# Reading a lysine and its greasy neighbors: a nanobody against LptC

A lysine on an exposed strand, with a phenylalanine close by, asks two things of a binder at once: something polar for its charge and something broad for its flank. That lysine belongs to the target, the LPS export ABC transporter periplasmic protein LptC from Bacteroidota, part of the machinery that carries lipopolysaccharide to the outer membrane. The binder is a nanobody. Every structure and every outcome described here is computed, not measured in a laboratory.

Target sequence: MISRTIKLHKILAAMLLGCFFVLSCENDMAEVQNLSQKSIGAEEGKDIESYLSQEGKVKAKLTAPLMLRYQRDSPRVEFPKTLRVDFYNDSTKVESKLFAKYGRYMENENKVFLRDSVIVFNMTGDTLLSNELYWDQLKAKFYTDKNVIIRKPDQKVYGTGLEADQDFKNITIRKVHDSYLDIPDSSFIGE

Starting nanobody sequence: QVQLQESGGGLVQAGGSLRLSCAASGGTSDLSYMAWFRQAPGKAREFAAGIYLYVGITDYEDSVKGRFTISRDNAKNTMYLQMNSLKPEDTAVYYCAAVEDFGSYWDTFPLEYAYWGKGTQVTVSS

Predicted structure:
């Protein structure tokens, strides 16, 4: 029967979502047809898996339980029920991973907006934490104007404003903080 | 409202093991990080171990690395702390704590945690 169609369907979905990662926004003619042919609402994709490839090598894999594509009122793609991204090195091994509770890609932009418990980490445990992060797919960079925490095995750095490469090789923090959270008086007993 | 309930504390000889549990109820799908803190008599409450619930990354205070293991069973909404090779200096009240937001300034101090259990006593005798 059609168990093989599931694999073909995933390949077709990956090609469509690959256009999502590759800068193609070709909605002018589809916009007119959508108004005349389809119910006005979001297109849904469930349990999606999408790949970004460059020069014949896979560079990223995005997975999410729910994808919503809106064709009207600020055309966009949303991932409202978490998303995960695996970033691959040149040897096609995962070098870092991203998690967020919410993601949004505005069509005709090459940036993904991420919020709510954003975590990016590499395979050695270096970790970036923020409640908000932009992923610039073309520059392969993360950035935010918000508070960030960089965790390494033996240290934490707290800051506001960040730009970082996807592989964590270069990290710039605009303002590094010496301030730390105080222990509440009711829970502090000693030193 | 998230509620946290610890169990599994008790008296154990040095070198022994205990397993602590923290059952979470109410609103738990919003939690992003859970941790164990401990407070020895006359001392400040200090971070012992934590886990990022969505990705499974763990963090440990240096004095417990290699001896303590934090884990979570998402289906049961329960976090565990397996404590091996216990020492008298591990004697403390152990608290379960949780947050929904970990983009704040840091996650190892009590101020950042919105939800706390009432604690469970661990006593390690010589």

Residues are numbered sequentially along each chain, not by an antibody scheme. The lysine is the target's K101. In the starting model, the binder's D30 (CDR1) gives it a backbone hydrogen bond, while Y54 (CDR2) lies against it and the target's F99. Next door, the binder's V55 fits among the target's F99, I119 and F121, and F102 (CDR3) covers S117, I119 and L129. At the edge, the binder's D59 forms a salt bridge with the target's R151.

## 1. Trial 1: Y105D

What happens when a CDR3 tyrosine of the starting design becomes a short, charged aspartate?

Result: Y105D ranks level with the starting design, which remains the best design so far. Y105 rests against the target's Y158; D105 has no steady contact. The pose also shifts, and the binder's F102 loses L129 while W106 loses Y158. An inference is that the aromatic contact with Y158 contributes little to the predicted binding.

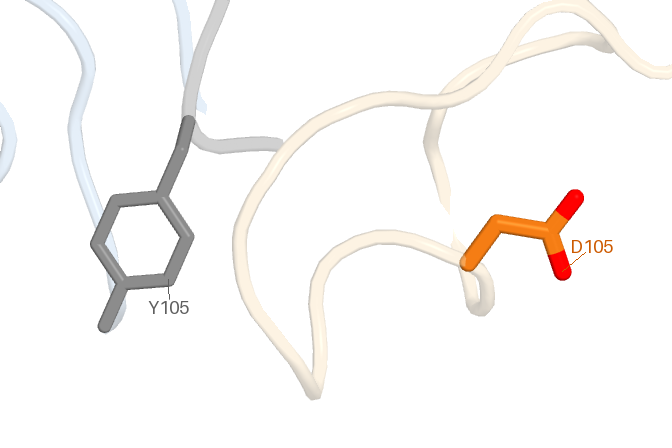
Y105D, with the old side chain in gray and the new one in orange, the old binder being laid onto the new pose; no target residue is close enough to be drawn. Throughout, dashed lines are the polar contacts of just the one model drawn; the text counts only contacts that most of the models share.

## 2. Trial 2: D30Y/Y33D/I57V

Can two CDR1 positions and one in CDR2 change together?

Result: The triple substitution is predicted to bind far more weakly, so the best design so far is unchanged. Before, D30 makes its backbone hydrogen bond to the target's K101, I57 touches F121, and Y33 has no steady contact. Afterward the model offers no pose that can be trusted, so the new contacts are unknown. I57V merely trims a nonpolar side chain, which makes it an unlikely sole cause, but the trial cannot separate the three.

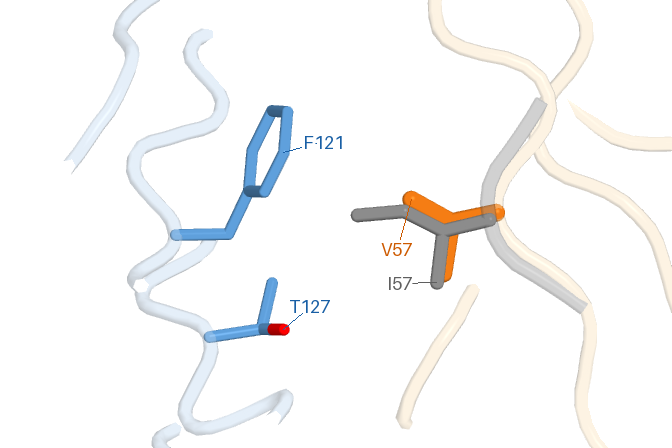
I57V, with the variant laid onto the earlier design's pose, near the target's F121 and T127.

## 3. Trial 3: Y54T

How much depends on the tyrosine beside the lysine, if threonine takes its place?

Result: Y54T underperforms in silico by a large margin, and the best design so far stands. Y54 touches the target's F99 and K101, and its backbone hydrogen-bonds to R84. Threonine is smaller and has no ring, so it probably covers less of F99 and K101. With no reliable pose for the variant, that may be only part of the story.

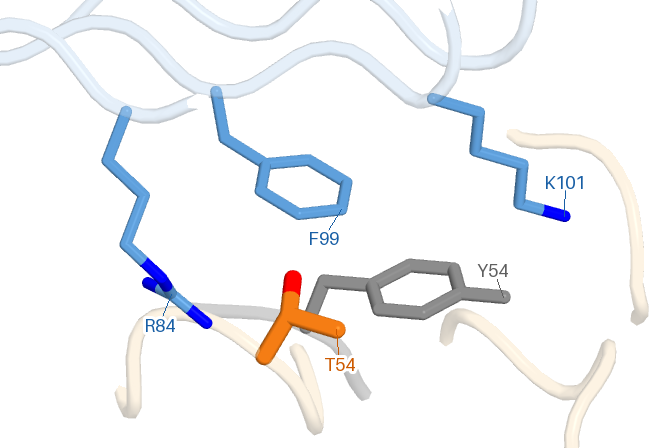
Y54T beside the target's R84, F99 and K101.

## 4. Trial 4: D30Y/Y54Q/V55K

Would longer polar side chains in CDR2, joined by a tyrosine in CDR1, suit this surface?

Result: This combination ranks far lower, and nothing is carried forward. It alters D30 and Y54, which both contact the target's K101, and V55, which sits against F99, I119 and F121. The variant's pose is too uncertain to read. A reasonable inference is that a charged lysine at 55 is a poor match for three nonpolar neighbors, although the other two substitutions may share the blame.

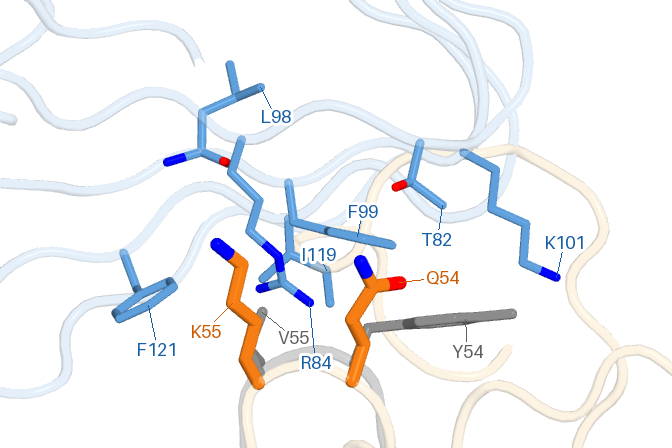
V55K and Y54Q, with the variant laid onto the earlier design's pose, near the target's T82, R84, L98, F99, K101, I119 and F121.

## 5. Trial 5: V55M/F102A

What if the CDR2 valine grows to methionine while the CDR3 phenylalanine shrinks to alanine?

Result: The pair is predicted to impair binding severely; the best design so far holds its place. V55 touches the target's F99, I119 and F121, while F102 covers S117, I119 and L129. No dependable pose shows what replaces these contacts. Alanine offers far less nonpolar surface than phenylalanine, a likely contributor, but the effect of methionine cannot be isolated.

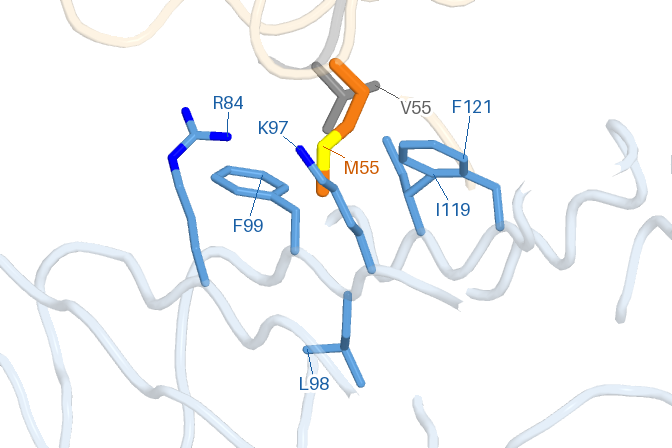
V55M near the target's R84, K97, L98, F99, I119 and F121.

## 6. Trial 6: W106L/E112L

Does CDR3 need its tryptophan at 106 and its glutamate at 112, or will leucine serve at both?

Result: The double substitution ranks about even with the best design so far, which is kept. W106 touches the target's Y158, whereas L106 finds no steady partner; position 112 has none before or after. The pose shifts as well. As in the first trial, losing contact with Y158 brings no clear penalty, which suggests that this contact is a minor one.

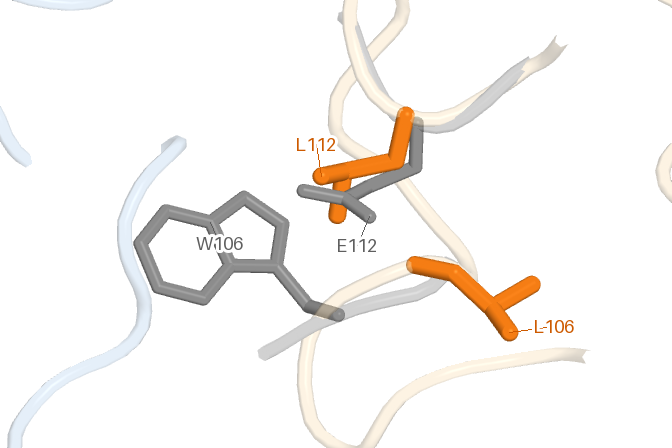
W106L and E112L, with the old binder laid onto the new pose; no target residue is close enough to be drawn.

## 7. Trial 7: W106F/F109H

What if the tryptophan becomes a smaller aromatic, and the phenylalanine at 109 becomes histidine?

Result: W106F/F109H outperforms the earlier design in silico and becomes the best design so far, carrying both substitutions forward. F106 loses the target's Y158 without gaining a steady contact. F109 only grazes L181, but H109 settles against Y180. The pose shifts, and elsewhere the binder's D101 gains a salt bridge with the target's K101 and S104 a hydrogen bond to N147. These new polar contacts may account for the gain, but the two substitutions cannot be credited separately.

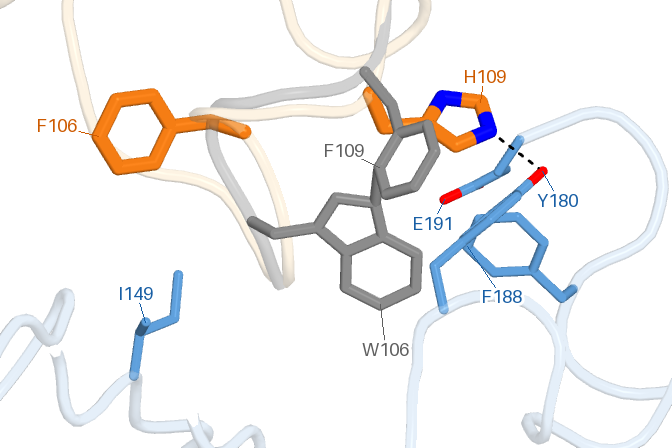
W106F and F109H, with the old binder laid onto the new pose, near the target's I149, Y180, F188 and E191.

## 8. Trial 8: Y52D

Can a CDR2 tyrosine give way to aspartate in this new background?

Result: Y52D is predicted to bind more weakly, so Y52 stays. The tyrosine lies against the target's I119 and L129; the aspartate has only a marginal contact with I119. The pose shifts, and three links to the target's K101 vanish: the backbone hydrogen bonds of D30 and E100, and the salt bridge of D101. New contacts from Y54, F102 and Y105 do not make up the difference. The likely reason is that a short, charged side chain suits a nonpolar patch badly.

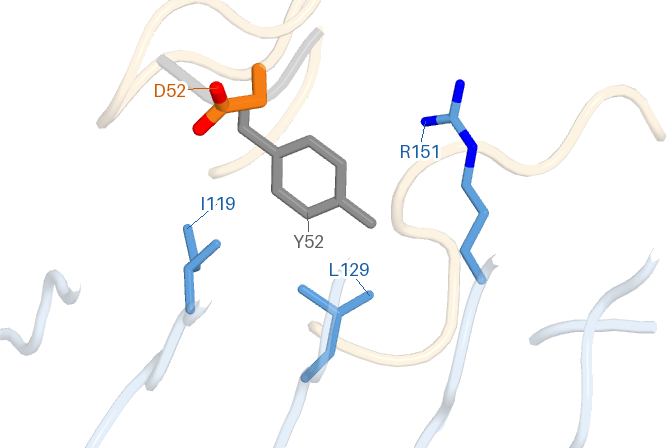
Y52D near the target's I119, L129 and R151.

## 9. Trial 9: Y54V/Y105E

Is valine enough at 54, if glutamate at 105 brings a new polar group?

Result: Y54V/Y105E ranks lower, and the best design so far is retained. V54 still meets the target's F99 but loses K101 and the backbone hydrogen bond to R84. E105 trades Y158 for N147, including a hydrogen bond, while S104 loses its own bond to N147 and V55 loses F99. Hydrogen bonds gained by S32 to K101 and by the backbone of T58 to R151 do not rescue the ranking. Valine's smaller surface is a plausible weakness, but E105 cannot be cleared.

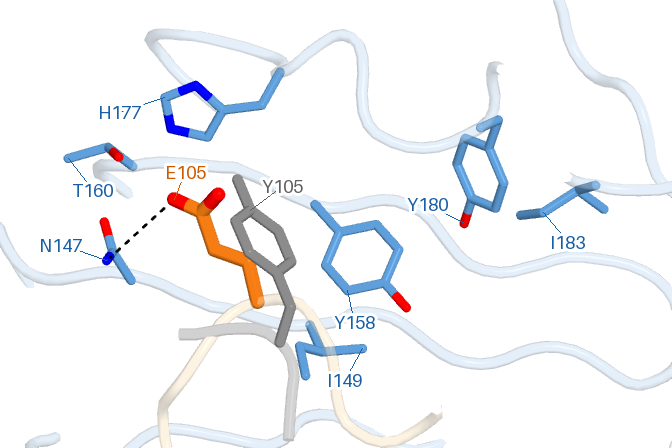
Y105E near the target's N147, I149, Y158, T160, H177, Y180 and I183.

## 10. Trial 10: F102W/Y105N

Does CDR3 accept a larger aromatic at 102, with asparagine at 105?

Result: The pair ranks level with the best design so far, which does not change. W102 keeps the target's S117 and I119 and adds L129, but loses the backbone hydrogen bond to N131. N105 exchanges Y158 for Y180, and S32 gains a hydrogen bond to K101. Both phenylalanine and tryptophan are large aromatics, which may be why the nonpolar contact survives.

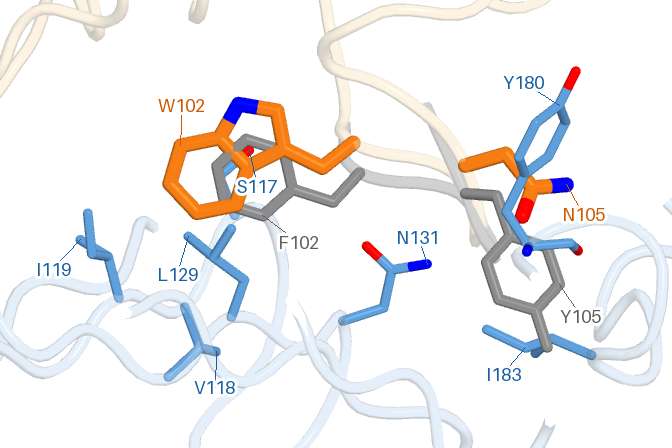
F102W and Y105N near the target's S117, V118, I119, L129, N131, Y180 and I183.

## 11. Trial 11: Y52Q/D59G

What if CDR2 swaps its tyrosine for glutamine and gives up the aspartate at 59?

Result: Y52Q/D59G underperforms in silico by a wide margin and is set aside. Q52 keeps the target's I119 but loses L129, and G59 has no side chain with which to hold R151. As the pose shifts, D30 and E100 lose their backbone hydrogen bonds to K101. F106 gains R151, and the binder's D101 moves away from the like-charged D116, yet the ranking still falls. Glutamine lacks tyrosine's aromatic surface, a probable handicap beside L129; the share due to D59G remains open.

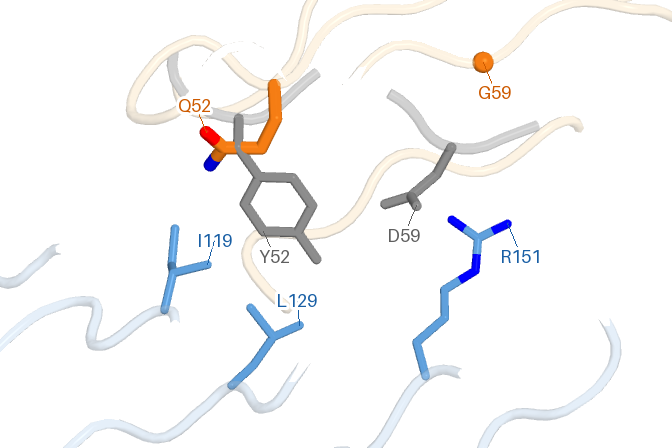
Y52Q and D59G near the target's I119, L129 and R151.

## 12. Trial 12: V55S/F102H

Can the nonpolar pair at 55 and 102 become more polar?

Result: V55S/F102H is predicted to bind far more weakly, leaving the best design so far in place. V55 sits against the target's F99, I119 and F121; F102 touches S117 and I119, with a backbone hydrogen bond to N131. The variant yields no pose worth interpreting. Greater polarity against this nonpolar surface is a likely problem, but the two substitutions are not separated.

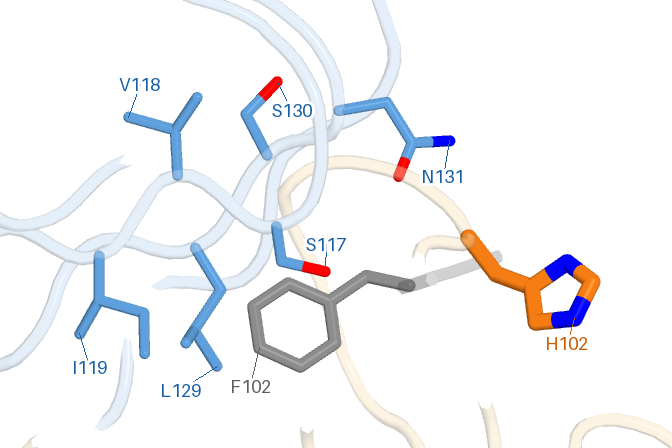
F102H, with the variant laid onto the earlier design's pose, near the target's S117, V118, I119, L129, S130 and N131.

## 13. Trial 13: D59L/D101N/S104P

What follows if two aspartates lose their charge and a CDR3 serine becomes proline?

Result: The triple substitution is predicted to improve binding and becomes the best design so far, so all three changes are carried forward. L59 gives up the salt bridge with the target's R151 but still touches that residue. N101 gives up its salt bridge with K101 yet keeps hydrogen bonds to K101 and S117, and P104 has only slight contact with N147 in place of a hydrogen bond. One inference is that neutral N101 avoids the repulsion between D101 and the target's D116. Which substitution matters most is unresolved.

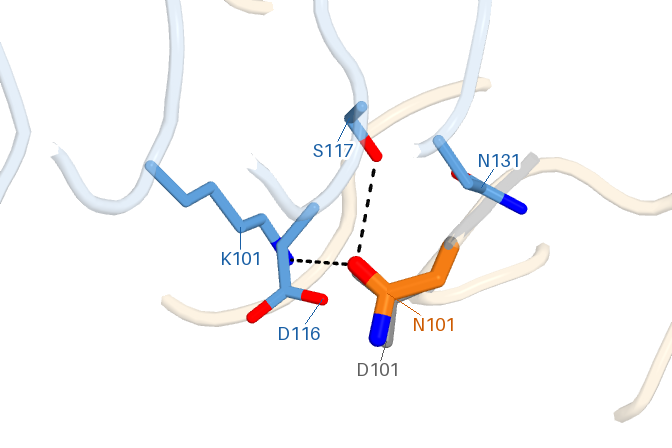
D101N near the target's K101, D116, S117 and N131.

## 14. Trial 14: Y54F/N101K

Can the tyrosine at 54 lose its hydroxyl while position 101 takes a positive charge?

Result: Y54F/N101K ranks lower, so Y54 and N101 remain. F54 keeps every listed contact: the backbone hydrogen bond to the target's R84, and the touch on F99 and K101. The binder's new lysine forms a salt bridge with D116 but loses the hydrogen bonds to the target's K101 and S117. Placing a positive charge near the target's own lysine may be costly, though a contribution from Y54F is not excluded.

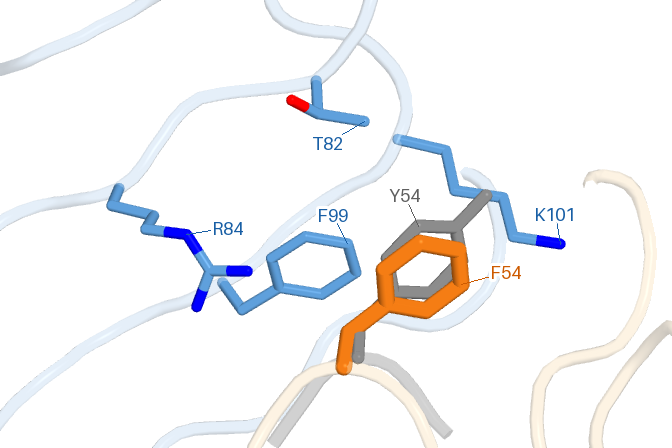
Y54F near the target's T82, R84, F99 and K101.

## 15. Trial 15: E112D

Does shortening an acidic side chain by one carbon matter at a position that touches nothing?

Result: E112D outperforms its parent in silico and becomes the best design so far, with D112 carried forward. Neither E112 nor D112 has a steady contact with the target, and the charge is the same. The contacts do not explain this gain.

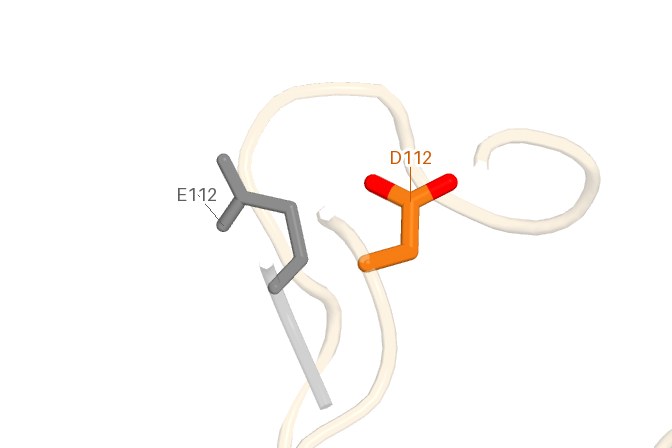
E112D; no target residue is close enough to be drawn.

## 16. Trial 16: Y54N/L111E

Could asparagine replace the tyrosine at 54, with glutamate at 111?

Result: Y54N/L111E ranks about the same as the best design so far, which is kept. N54 retains the backbone hydrogen bond to the target's R84 and the contact with F99, but not the one with K101. L111 has only faint contact with F188 and E191, and E111 has none; Y105 regains Y158. The preserved contacts at R84 and F99 may be why this smaller side chain is tolerated here.

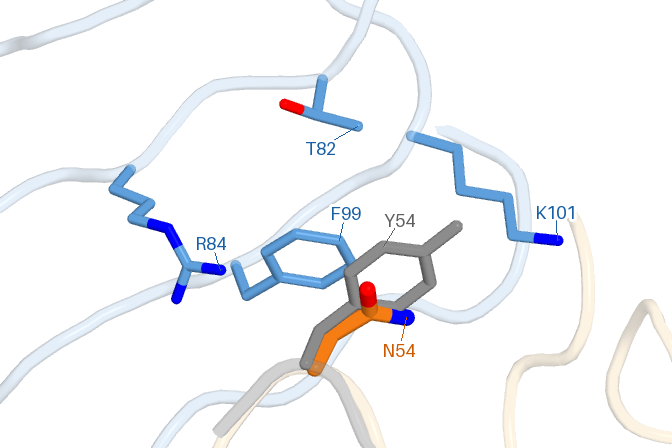
Y54N near the target's T82, R84, F99 and K101.

## The final design

The best design overall is the one set by E112D. It carries W106F, F109H, D59L, D101N, S104P and E112D, and it ranks far higher than the starting design.

Final nanobody sequence: QVQLQESGGGLVQAGGSLRLSCAASGGTSDLSYMAWFRQAPGKAREFAAGIYLYVGITLYEDSVKGRFTISRDNAKNTMYLQMNSLKPEDTAVYYCAAVENFGPYFDTHPLDYAYWGKGTQVTVSS

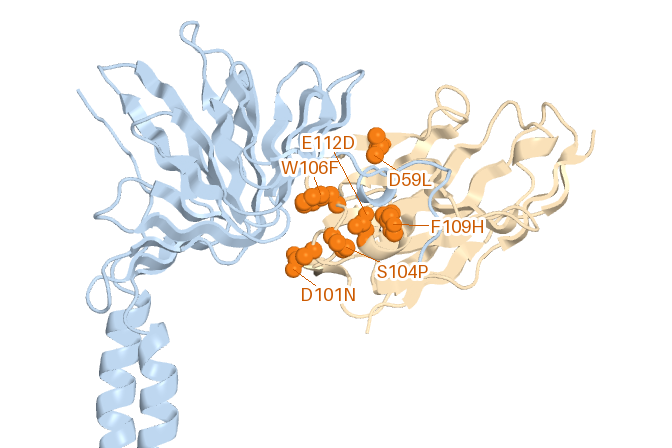
The whole final complex, with the target in pale blue, the binder in pale orange, and the side chains that differ from the start as orange spheres.

## What this target wants from a binder

The predictions favor a nonpolar center with polar contacts around it. In the final model, the binder's V55 fills the space by the target's F99, I119 and F121. Lysine, methionine and serine at 55 all appear in heavily losing combinations, so keeping valine is the cautious choice, though none was tried alone. F102 covers I119 and L129: a large aromatic suits it, tryptophan is tolerated alongside Y105N, and alanine and histidine fail only in company with changes at 55.

Y52 favors an aromatic side chain beside I119 and L129. Aspartate alone is worse there, and glutamine fails together with D59G. Y54 is subtler: threonine alone is far worse, yet asparagine holds level alongside L111E, so the ring looks useful but not indispensable.

Around the target's K101, the predictions favor backbone hydrogen bonds from D30 and E100 and a neutral, polar N101. A lysine at binder position 101 looks unwise, with the caveat that it arrived with Y54F. Near R151, a salt bridge from position 59 is not essential, since L59 belongs to a winning combination; in the final model Y52 and D107 supply polar contacts there instead.

F106 ends up against L129, S130, N147, V148 and I149, so a mid-sized aromatic fits that place. Position 105 appears tolerant, as aspartate alone costs nothing clear. D112 is worth keeping on its ranking, even though its contacts offer no reason.